The starting design is a 121-residue nanobody (VHH) directed at an HTH cro/C1-type domain-containing protein from Paucilactobacillus.

Target sequence: MKLIFDATQLNQLFGKELQNKRKLHRLSTHELSAQLQKHYDISVSAMTISRVERGSVVSSDKLFAIARFLDINLNEFINYLPSADEKLK

Starting nanobody: QVQLQESGGGLVQPGGSLRLSCAASGRIFSTDLMSWFRQAPGKEREFVAVAGSSGRLTFYADSVQGRFTVSRDDAKNTVYLQMNSLKPEDTAVYYCAIRKKLSRFSAKYYWGQGTQVTVSS

Computed backbone of the complex, before any changes:
């Protein structure tokens, strides 16, 4: 039986939530990029945002800027991280 | 401690829809992960969908993405699976599961009895 999540799927989960929140704010990836630059002086390209939405890794400063701007609750993702013993079952 | 009972399965034509429900006898907390798995004859049980806190943070297997929607109603101790655009490949016994944290190092899964979904043709 395969576990619900492994650690690598957390990036995919975050990416899907990023995309959902971005669309709720009615922002394109280019518009979100501009907002992060305007409000936080953090450079996150539209291409990088698209890659993160598909599960790519981003540096923590960019992660925090994205989460702060989009009002993403990072604590919700911690619950999805499986313990090592869940993979053995 | 927690007992789960699925319902809503049945026979449906390709392209049709079904809504599965899973009622829990015990308390469901926001930290619990509520999920659906399925098992087709001769195959291993596979992940379908999971709903985390309040049902907003969801994740789906690639094979059902865009067609299935998981939701939860913690006040009713119930999780749902809306299945649209059903295909013969979706034919399986569908199981509800809840993952409860026991400690910061471990968790336990509770499983329902399953409900049969058959997509004919």
């Amino acid at each position: 039986m395969k576990l619900i999540f492994d650690a690598t799927q957390l990036n995919q989960l975050f990416g899907k939530e990023l995309q959902n929140k971005r669309k709720l704010h009615r922002l394109s990836t280019h518009e979100l990029s501009a907002q992060l630059q305007k409000h936080y002086d953090i450079s996150v390209s539209a291409m990088t945002i698209s890659r993160v939405e598909r599960g790519s890794v981003v540096s923590s400063d960019k992660l925090f800027a994205i989460a702060r701007f989009l009002d993403i609750n990072l604590n919700e993702f911690i619950n999805y991280l499986p313990s090592a013993d869940e993979k053995l079952k | 401690q927690v007992q789960l009972q699925e319902s809503g399965g049945g026979l449906v034509q390709p392209g049709g829809s079904l809504r599965l429900s899973c009622a829990a006898s015990g308390r469901i907390f926001s930290t619990d992960l509520m999920s659906w798995f399925r098992q087709a004859p001769g195959k291993e049980r596979e992940f379908v969908a999971v709903a985390g806190s309040s049902g907003r943070l969801t994740f789906y297997a690639d094979s059902v993405q865009g067609r299935f929607t998981v939701s939860r109603d913690d006040a009713k101790n119930t999780v749902y699976l809306q299945m649209n655009s059903l295909k013969p490949e979706d034919t399986a016994v569908y199981y509800c599961a809840i993952r409860k944290k026991l400690s910061r190092f471990s968790a336990k899964y509770y499983w329902g009895q399953g409900t049969q979904v058959t997509v004919s043709s």

Residues are numbered sequentially along each chain, not by an antibody scheme. All structures and effects on binding described here are computed predictions, not measurements.

CDR2 lies against the target's helices: Leu57 nestles among Leu13, Glu17, Glu76, Phe77 and Tyr80, with Phe59 alongside and Arg56 salt-bridged to target Glu17. Framework residues cover the target's N-terminal segment around Ile4, while CDR3 meets its C-terminal loop, where binder Arg99 pairs with Glu86.

## Candidate 1: K101R+Y109V

In CDR3, Lys101 grazes target Asn79, while Tyr109 rests against Ile4 and hydrogen-bonds to Glu86. The modelled interface improves, and this candidate becomes the current lead. Arg101 hydrogen-bonds to the target's Leu81 backbone, Val109 contacts Ile4, Glu86 and Leu88, and binder residues 106 and 107 gain hydrogen bonds to Asp85. The smaller valine may let CDR3 settle closer, though neither mutation is isolated.

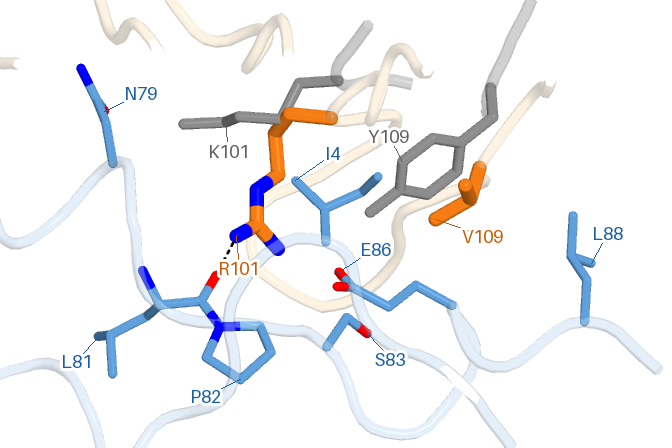
Y109V and K101R near target Ile4, Leu81, Glu86 and Leu88, with old side chains gray, new ones orange and target residues blue. In every panel, a dashed line is a polar contact in that particular model; the description keeps to bonds found in a majority of the models.

## Candidate 2: R56W+L57H

Both mutations fall in CDR2, where Arg56 lies near the like-charged target Lys21 and Leu57 sits between the helices. The candidate scores far below the current lead. No reliable placement emerges, so its contacts cannot be read. Putting polar histidine against target Leu13, Phe77 and Tyr80 is one plausible cost, and losing the arginine is another.

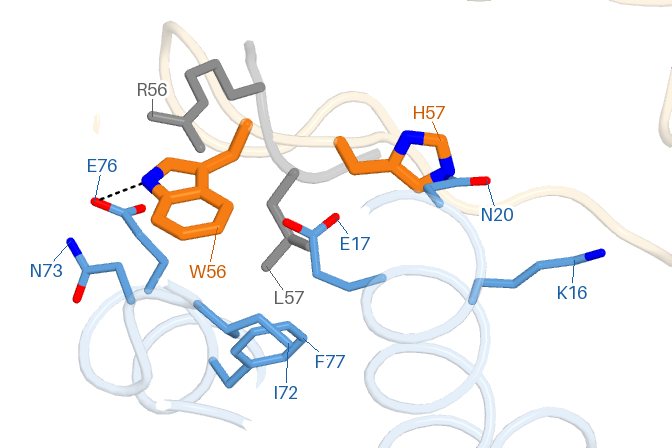
L57H and R56W beside target Glu17, Glu76 and Phe77.

## Candidate 3: T31R+L57I+T58Y

Besides Leu57, this changes CDR1 Thr31, which brushes target Asn79, and CDR2 Thr58, which skims Leu13 and Tyr80. The calculation disfavors the combination. Ile57 keeps its backbone hydrogen bond to Tyr80 but loses side-chain contact with Leu13, Glu17 and Tyr80, while Arg31 and Tyr58 add nothing substantial. Isoleucine branches nearer the backbone and may fill the site less well.

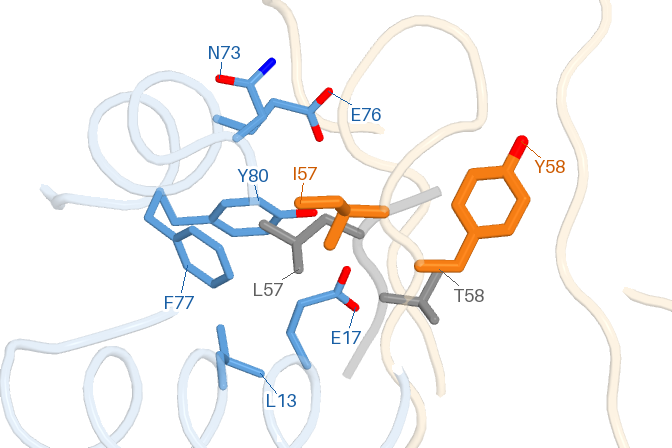
L57I and T58Y with target Leu13, Glu76, Phe77 and Tyr80.

## Candidate 4: R99Y+F105L

Arg99 in CDR3 touches target Ile4, pairs with Glu86 and hydrogen-bonds to the backbone of Asn79 and Leu81; Phe105 only skirts Ser83 and Asp85. The modelled interface deteriorates sharply, and the nanobody cannot be placed with confidence. Tyrosine cannot form the salt bridge, making R99Y the likelier cause, although F105L may contribute.

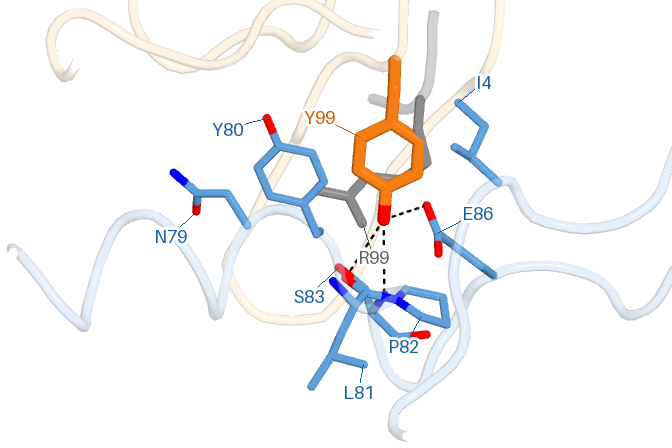
R99Y among target Ile4, Asn79, Leu81 and Glu86.

## Candidate 5: R99K

Here Arg99 alone is replaced, placing a different basic residue between the target's Glu86 and its Asn79 and Leu81 backbone. The candidate scores level with the current lead, which is kept. Lys99 retains the salt bridge, the Ile4 contact and the Leu81 hydrogen bond, but drops the bond to Asn79. A long, positive side chain appears to matter more than arginine's exact hydrogen bonding.

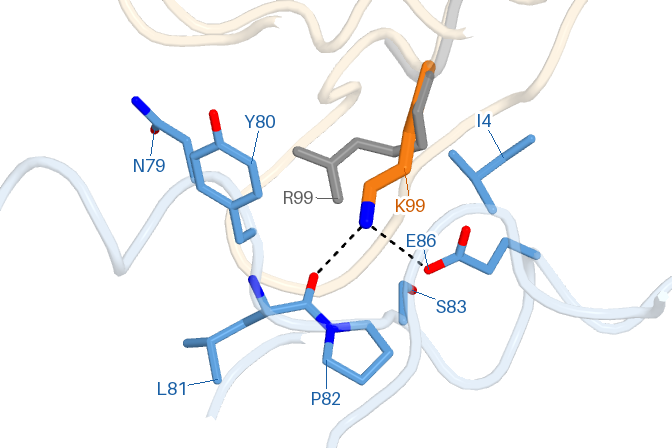
R99K with target Ile4, Asn79, Leu81 and Glu86.

## Candidate 6: V50E+V109T

Val50 in CDR2 touches target Phe5 and Tyr80, and Val109 touches Ile4, Glu86 and Leu88. This pair scores below the current lead. Glu50 reaches only Tyr80, Thr109 makes just a glancing contact with Glu86, and binder Gly52 and Leu57 lose their backbone hydrogen bonds to Tyr80. Both mutations put polar groups against largely nonpolar surface, probably costing desolvation with little return.

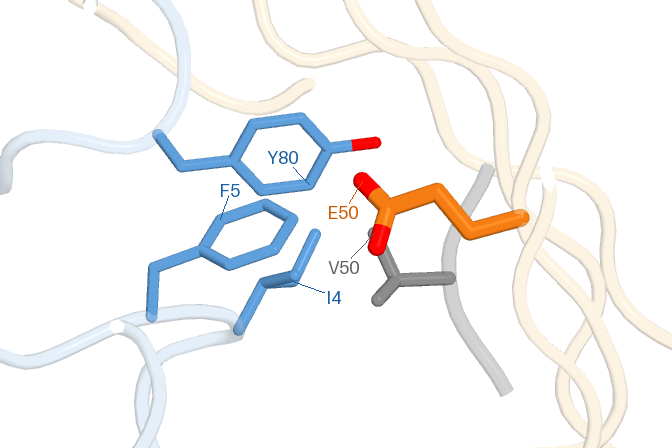
V50E facing target Ile4, Phe5 and Tyr80.

## Candidate 7: A107S+K108E

CDR3 Ala107 lies against target Glu86 and hydrogen-bonds through its backbone to Asp85, whereas Lys108 has no persistent partner. The calculation favors the pair, which is carried forward. Ser107 keeps the backbone bond and adds a hydrogen bond to Glu86, and Glu108 comes into slight contact with target Lys89. The small hydroxyl donor, the better-matched charge or both could be responsible.

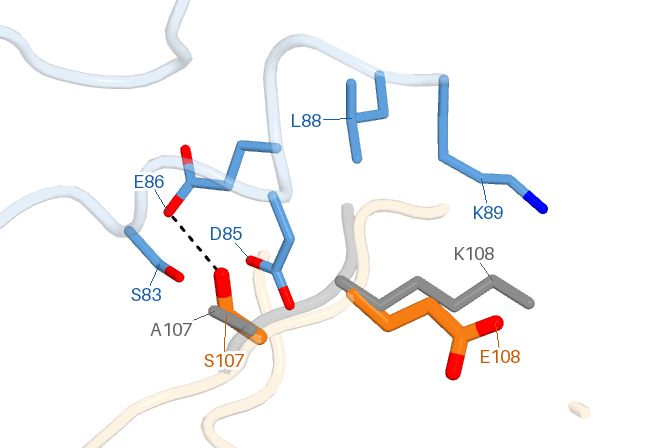
A107S and K108E near target Asp85, Glu86 and Lys89.

## Candidate 8: S53F+L57Y

Two aromatics enter CDR2, replacing Ser53, at the fringe of target Glu76, Asn79 and Tyr80, and Leu57, between the helices. The result falls far below the current lead. Yet Phe53 contacts Glu76 and Asn79, and Tyr57 retains leucine's partners while adding a hydrogen bond to Glu76. Binder Phe105 loses a backbone bond to Ser83, but the contacts do not explain so large a drop.

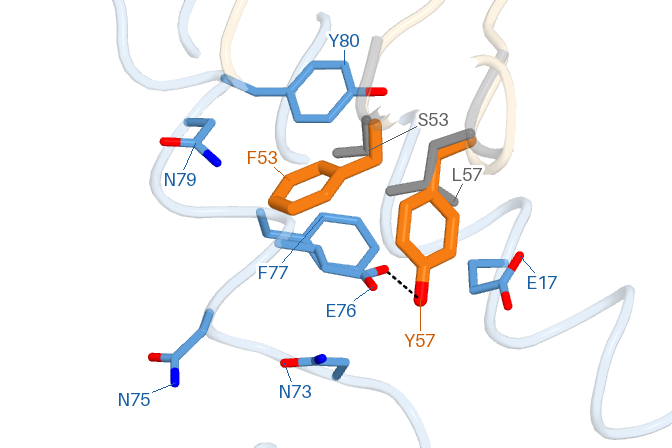
L57Y and S53F with target Glu17, Glu76, Phe77, Asn79 and Tyr80.

## Candidate 9: S35F

Ser35, at the end of CDR1, only just reaches target Ile4. With this single mutation the modelled interface improves, giving a new lead. Phe35 lies against both Ile4 and Phe5, probably filling nonpolar space that serine left open. Binder Phe37 gains contact with Leu88, and Thr31 and Arg99 gain hydrogen bonds to Asn79, although CDR3 gives up bonds to Leu81, Ser83 and Asp85.

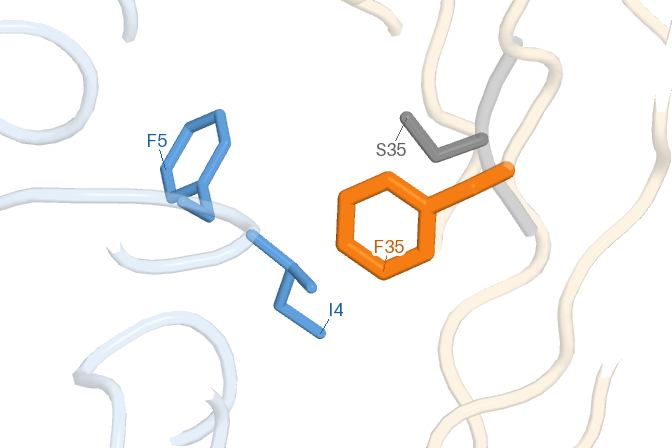
S35F beside target Ile4 and Phe5.

## Candidate 10: S53F+V109Y

Ser53 now has no consistent partner, and Val109, which reverts to its starting tyrosine, contacts target Ile4 and Glu86. The calculation strongly disfavors this candidate. Phe53 merely grazes Glu76, Tyr109 trades valine's partners for Leu88, and binder Arg56 loses its salt bridge to Glu17. Tyrosine may be too bulky here, but S53F, shared with candidate 8, is also suspect.

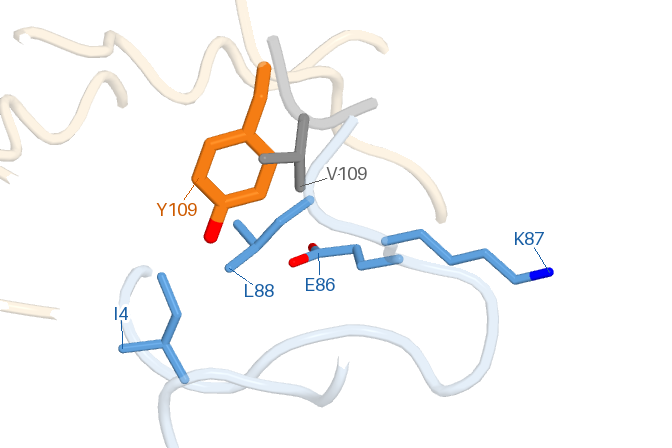
V109Y near target Ile4, Glu86 and Leu88.

## Candidate 11: R56L+L57D+T58S

This rewrites three consecutive CDR2 residues: Arg56, paired with target Glu17; Leu57, between the helices; and Thr58, whose backbone hydrogen-bonds to Lys16. The modelled interface deteriorates greatly. The nanobody repositions, with Leu56 taking over Glu76, Phe77 and Tyr80, and Ser58 losing contact. Asp57 hydrogen-bonds to Asn20 but sits beside the like-charged Glu17. The shift suggests that this patch prefers a hydrophobic occupant to an acid.

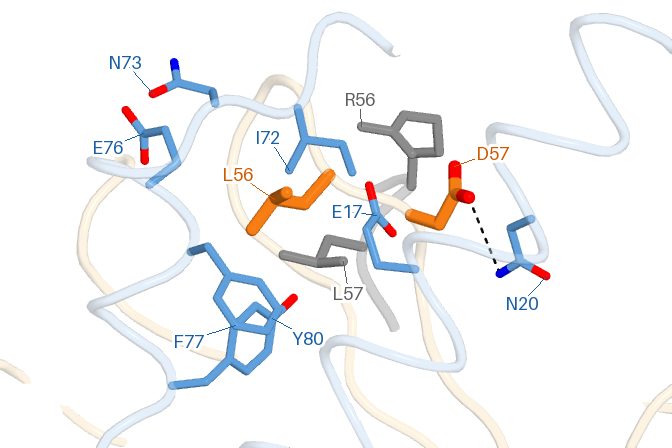
L57D and R56L with target Glu17, Asn20, Glu76, Phe77 and Tyr80.

## Candidate 12: T58P+S107R

Thr58 makes its backbone hydrogen bond to target Lys16, and Ser107 hydrogen-bonds to Glu86. The double mutant scores far below the current lead. Both bonds disappear: Pro58 only brushes Leu13, and Arg107 touches Glu86 without forming a salt bridge. Proline may distort the CDR2 backbone, and arginine may be too long to replace serine's close-range bond.

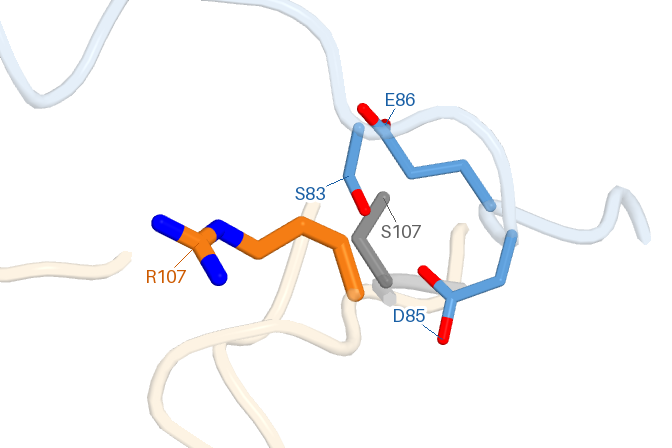
S107R alongside target Ser83, Asp85 and Glu86.

## Candidate 13: L33F+F59D

Leu33 in CDR1 leans on target Tyr80, while Phe59 in CDR2 spans Phe5, Gln9, Gln12 and Leu13. These mutations are heavily disfavored by the calculation, which finds no dependable binding arrangement. Replacing a broad aromatic contact with a short, charged side chain is the likelier problem, though Phe33 could also crowd Tyr80.

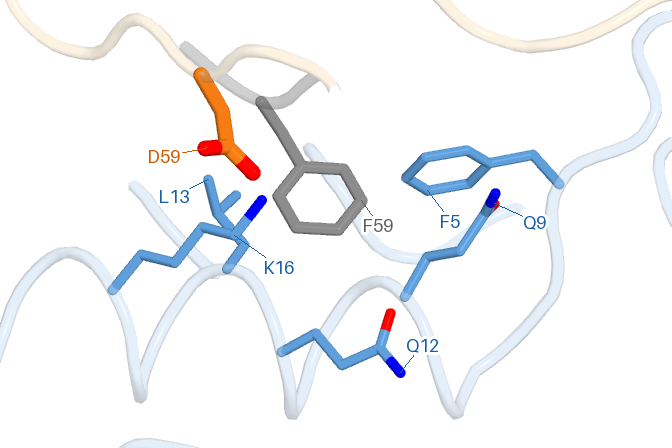
F59D facing target Phe5, Gln9, Gln12 and Leu13.

## Candidate 14: T31S+S54G+S106R

Thr31 hydrogen-bonds through its backbone to target Asn79, while CDR2 Ser54 and CDR3 Ser106 lightly touch Glu76 and Asp85, respectively. The candidate scores above the current lead and replaces it. Ser31 keeps the bond, Gly54 has no stable contact, and Arg106 remains marginal to Asp85. Binder Gln65 gains a hydrogen bond to Lys16 as Arg101 loses one to Ser83. The contacts leave the gain unexplained; loop flexibility or longer-range charge attraction might contribute.

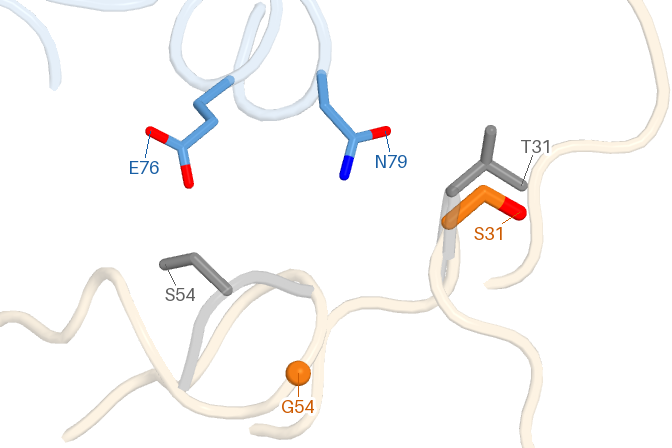
T31S and S54G near target Glu76 and Asn79.

## Candidate 15: S31L+G52Y

Ser31 and CDR2 Gly52 make backbone hydrogen bonds to target Asn79 and Tyr80, respectively. On enlarging both, the modelled interface deteriorates substantially. Leu31 contacts Glu76 and Asn79, and Tyr52 contacts Leu13 and Tyr80, but both original bonds are lost. The nanobody moves, separating its Val50 from Phe5 and Tyr80 and its Arg56 from Glu76. Glycine probably permits a close approach that tyrosine obstructs.

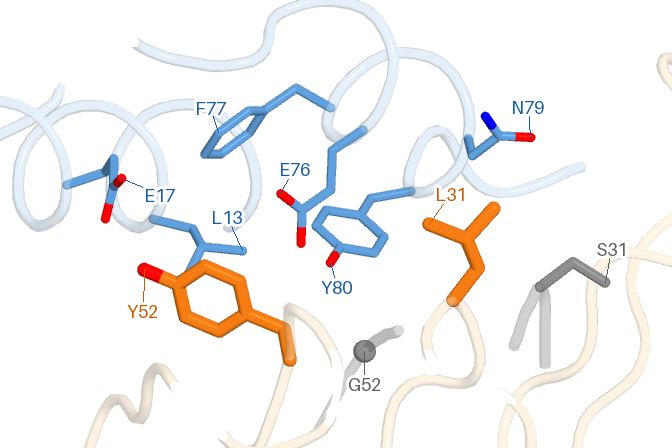
G52Y and S31L with target Leu13, Glu76, Asn79 and Tyr80.

## Candidate 16: R56Q

Arg56 now forms salt bridges with target Glu17 and Glu76, while still lying near Lys21. The neutral replacement scores far below the current lead. Gln56 makes only faint contact with Glu76, and farther away binder Phe35 and Phe37 lose Ile4. Attraction to the glutamates apparently outweighs repulsion from the lysine and may help hold the whole nanobody in position.

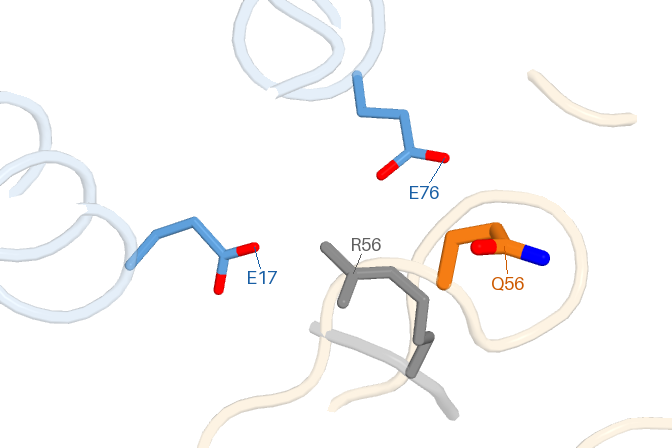
R56Q near target Glu17 and Glu76.

## The final design and the target's preferences

Candidate 14 is the best overall, carrying T31S+S35F+S54G+K101R+S106R+A107S+K108E+Y109V. It scores far above the starting design, and its interface is predicted with confidence.

Final sequence: QVQLQESGGGLVQPGGSLRLSCAASGRIFSSDLMFWFRQAPGKEREFVAVAGSGGRLTFYADSVQGRFTVSRDDAKNTVYLQMNSLKPEDTAVYYCAIRKRLSRFRSEVYWGQGTQVTVSS

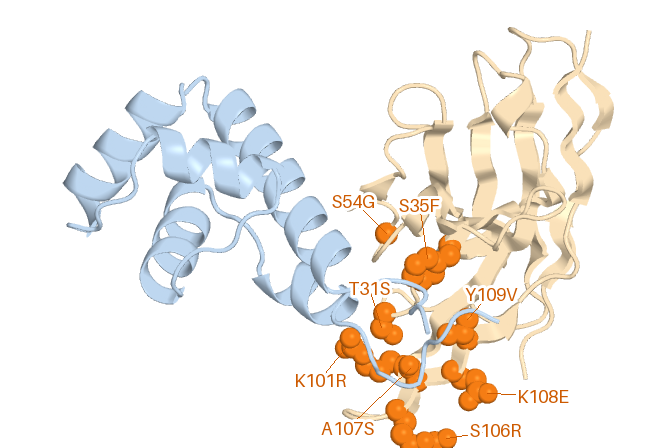
The final complex, with the target pale blue, the binder pale orange and side chains that differ from the start as orange spheres.

The predictions favor nonpolar cover for target Ile4 and Phe5, supplied by binder Phe35, Phe37, Val50, Val109 and Trp111. Around target Leu13, Phe77 and Tyr80, they favor keeping Leu57 and the aromatic Phe59, with glycine at 52 preserving the backbone approach to Tyr80.

The target's acidic residues call for well-placed positive charge: arginine at binder position 56 for Glu17 and Glu76, and arginine or lysine at 99 for Glu86, with a small hydrogen-bond donor at 107. The single mutations give the firmest evidence, supporting Phe35, Arg56 and either basic residue at 99; the other preferences rest on combined changes and contacts.

The calculations argue against neutralizing position 56 or 99, putting acids at 50, 57 or 59, adding bulk at 52, 53 or 109, and placing proline at 58. Extra contacts alone do not ensure better predicted binding.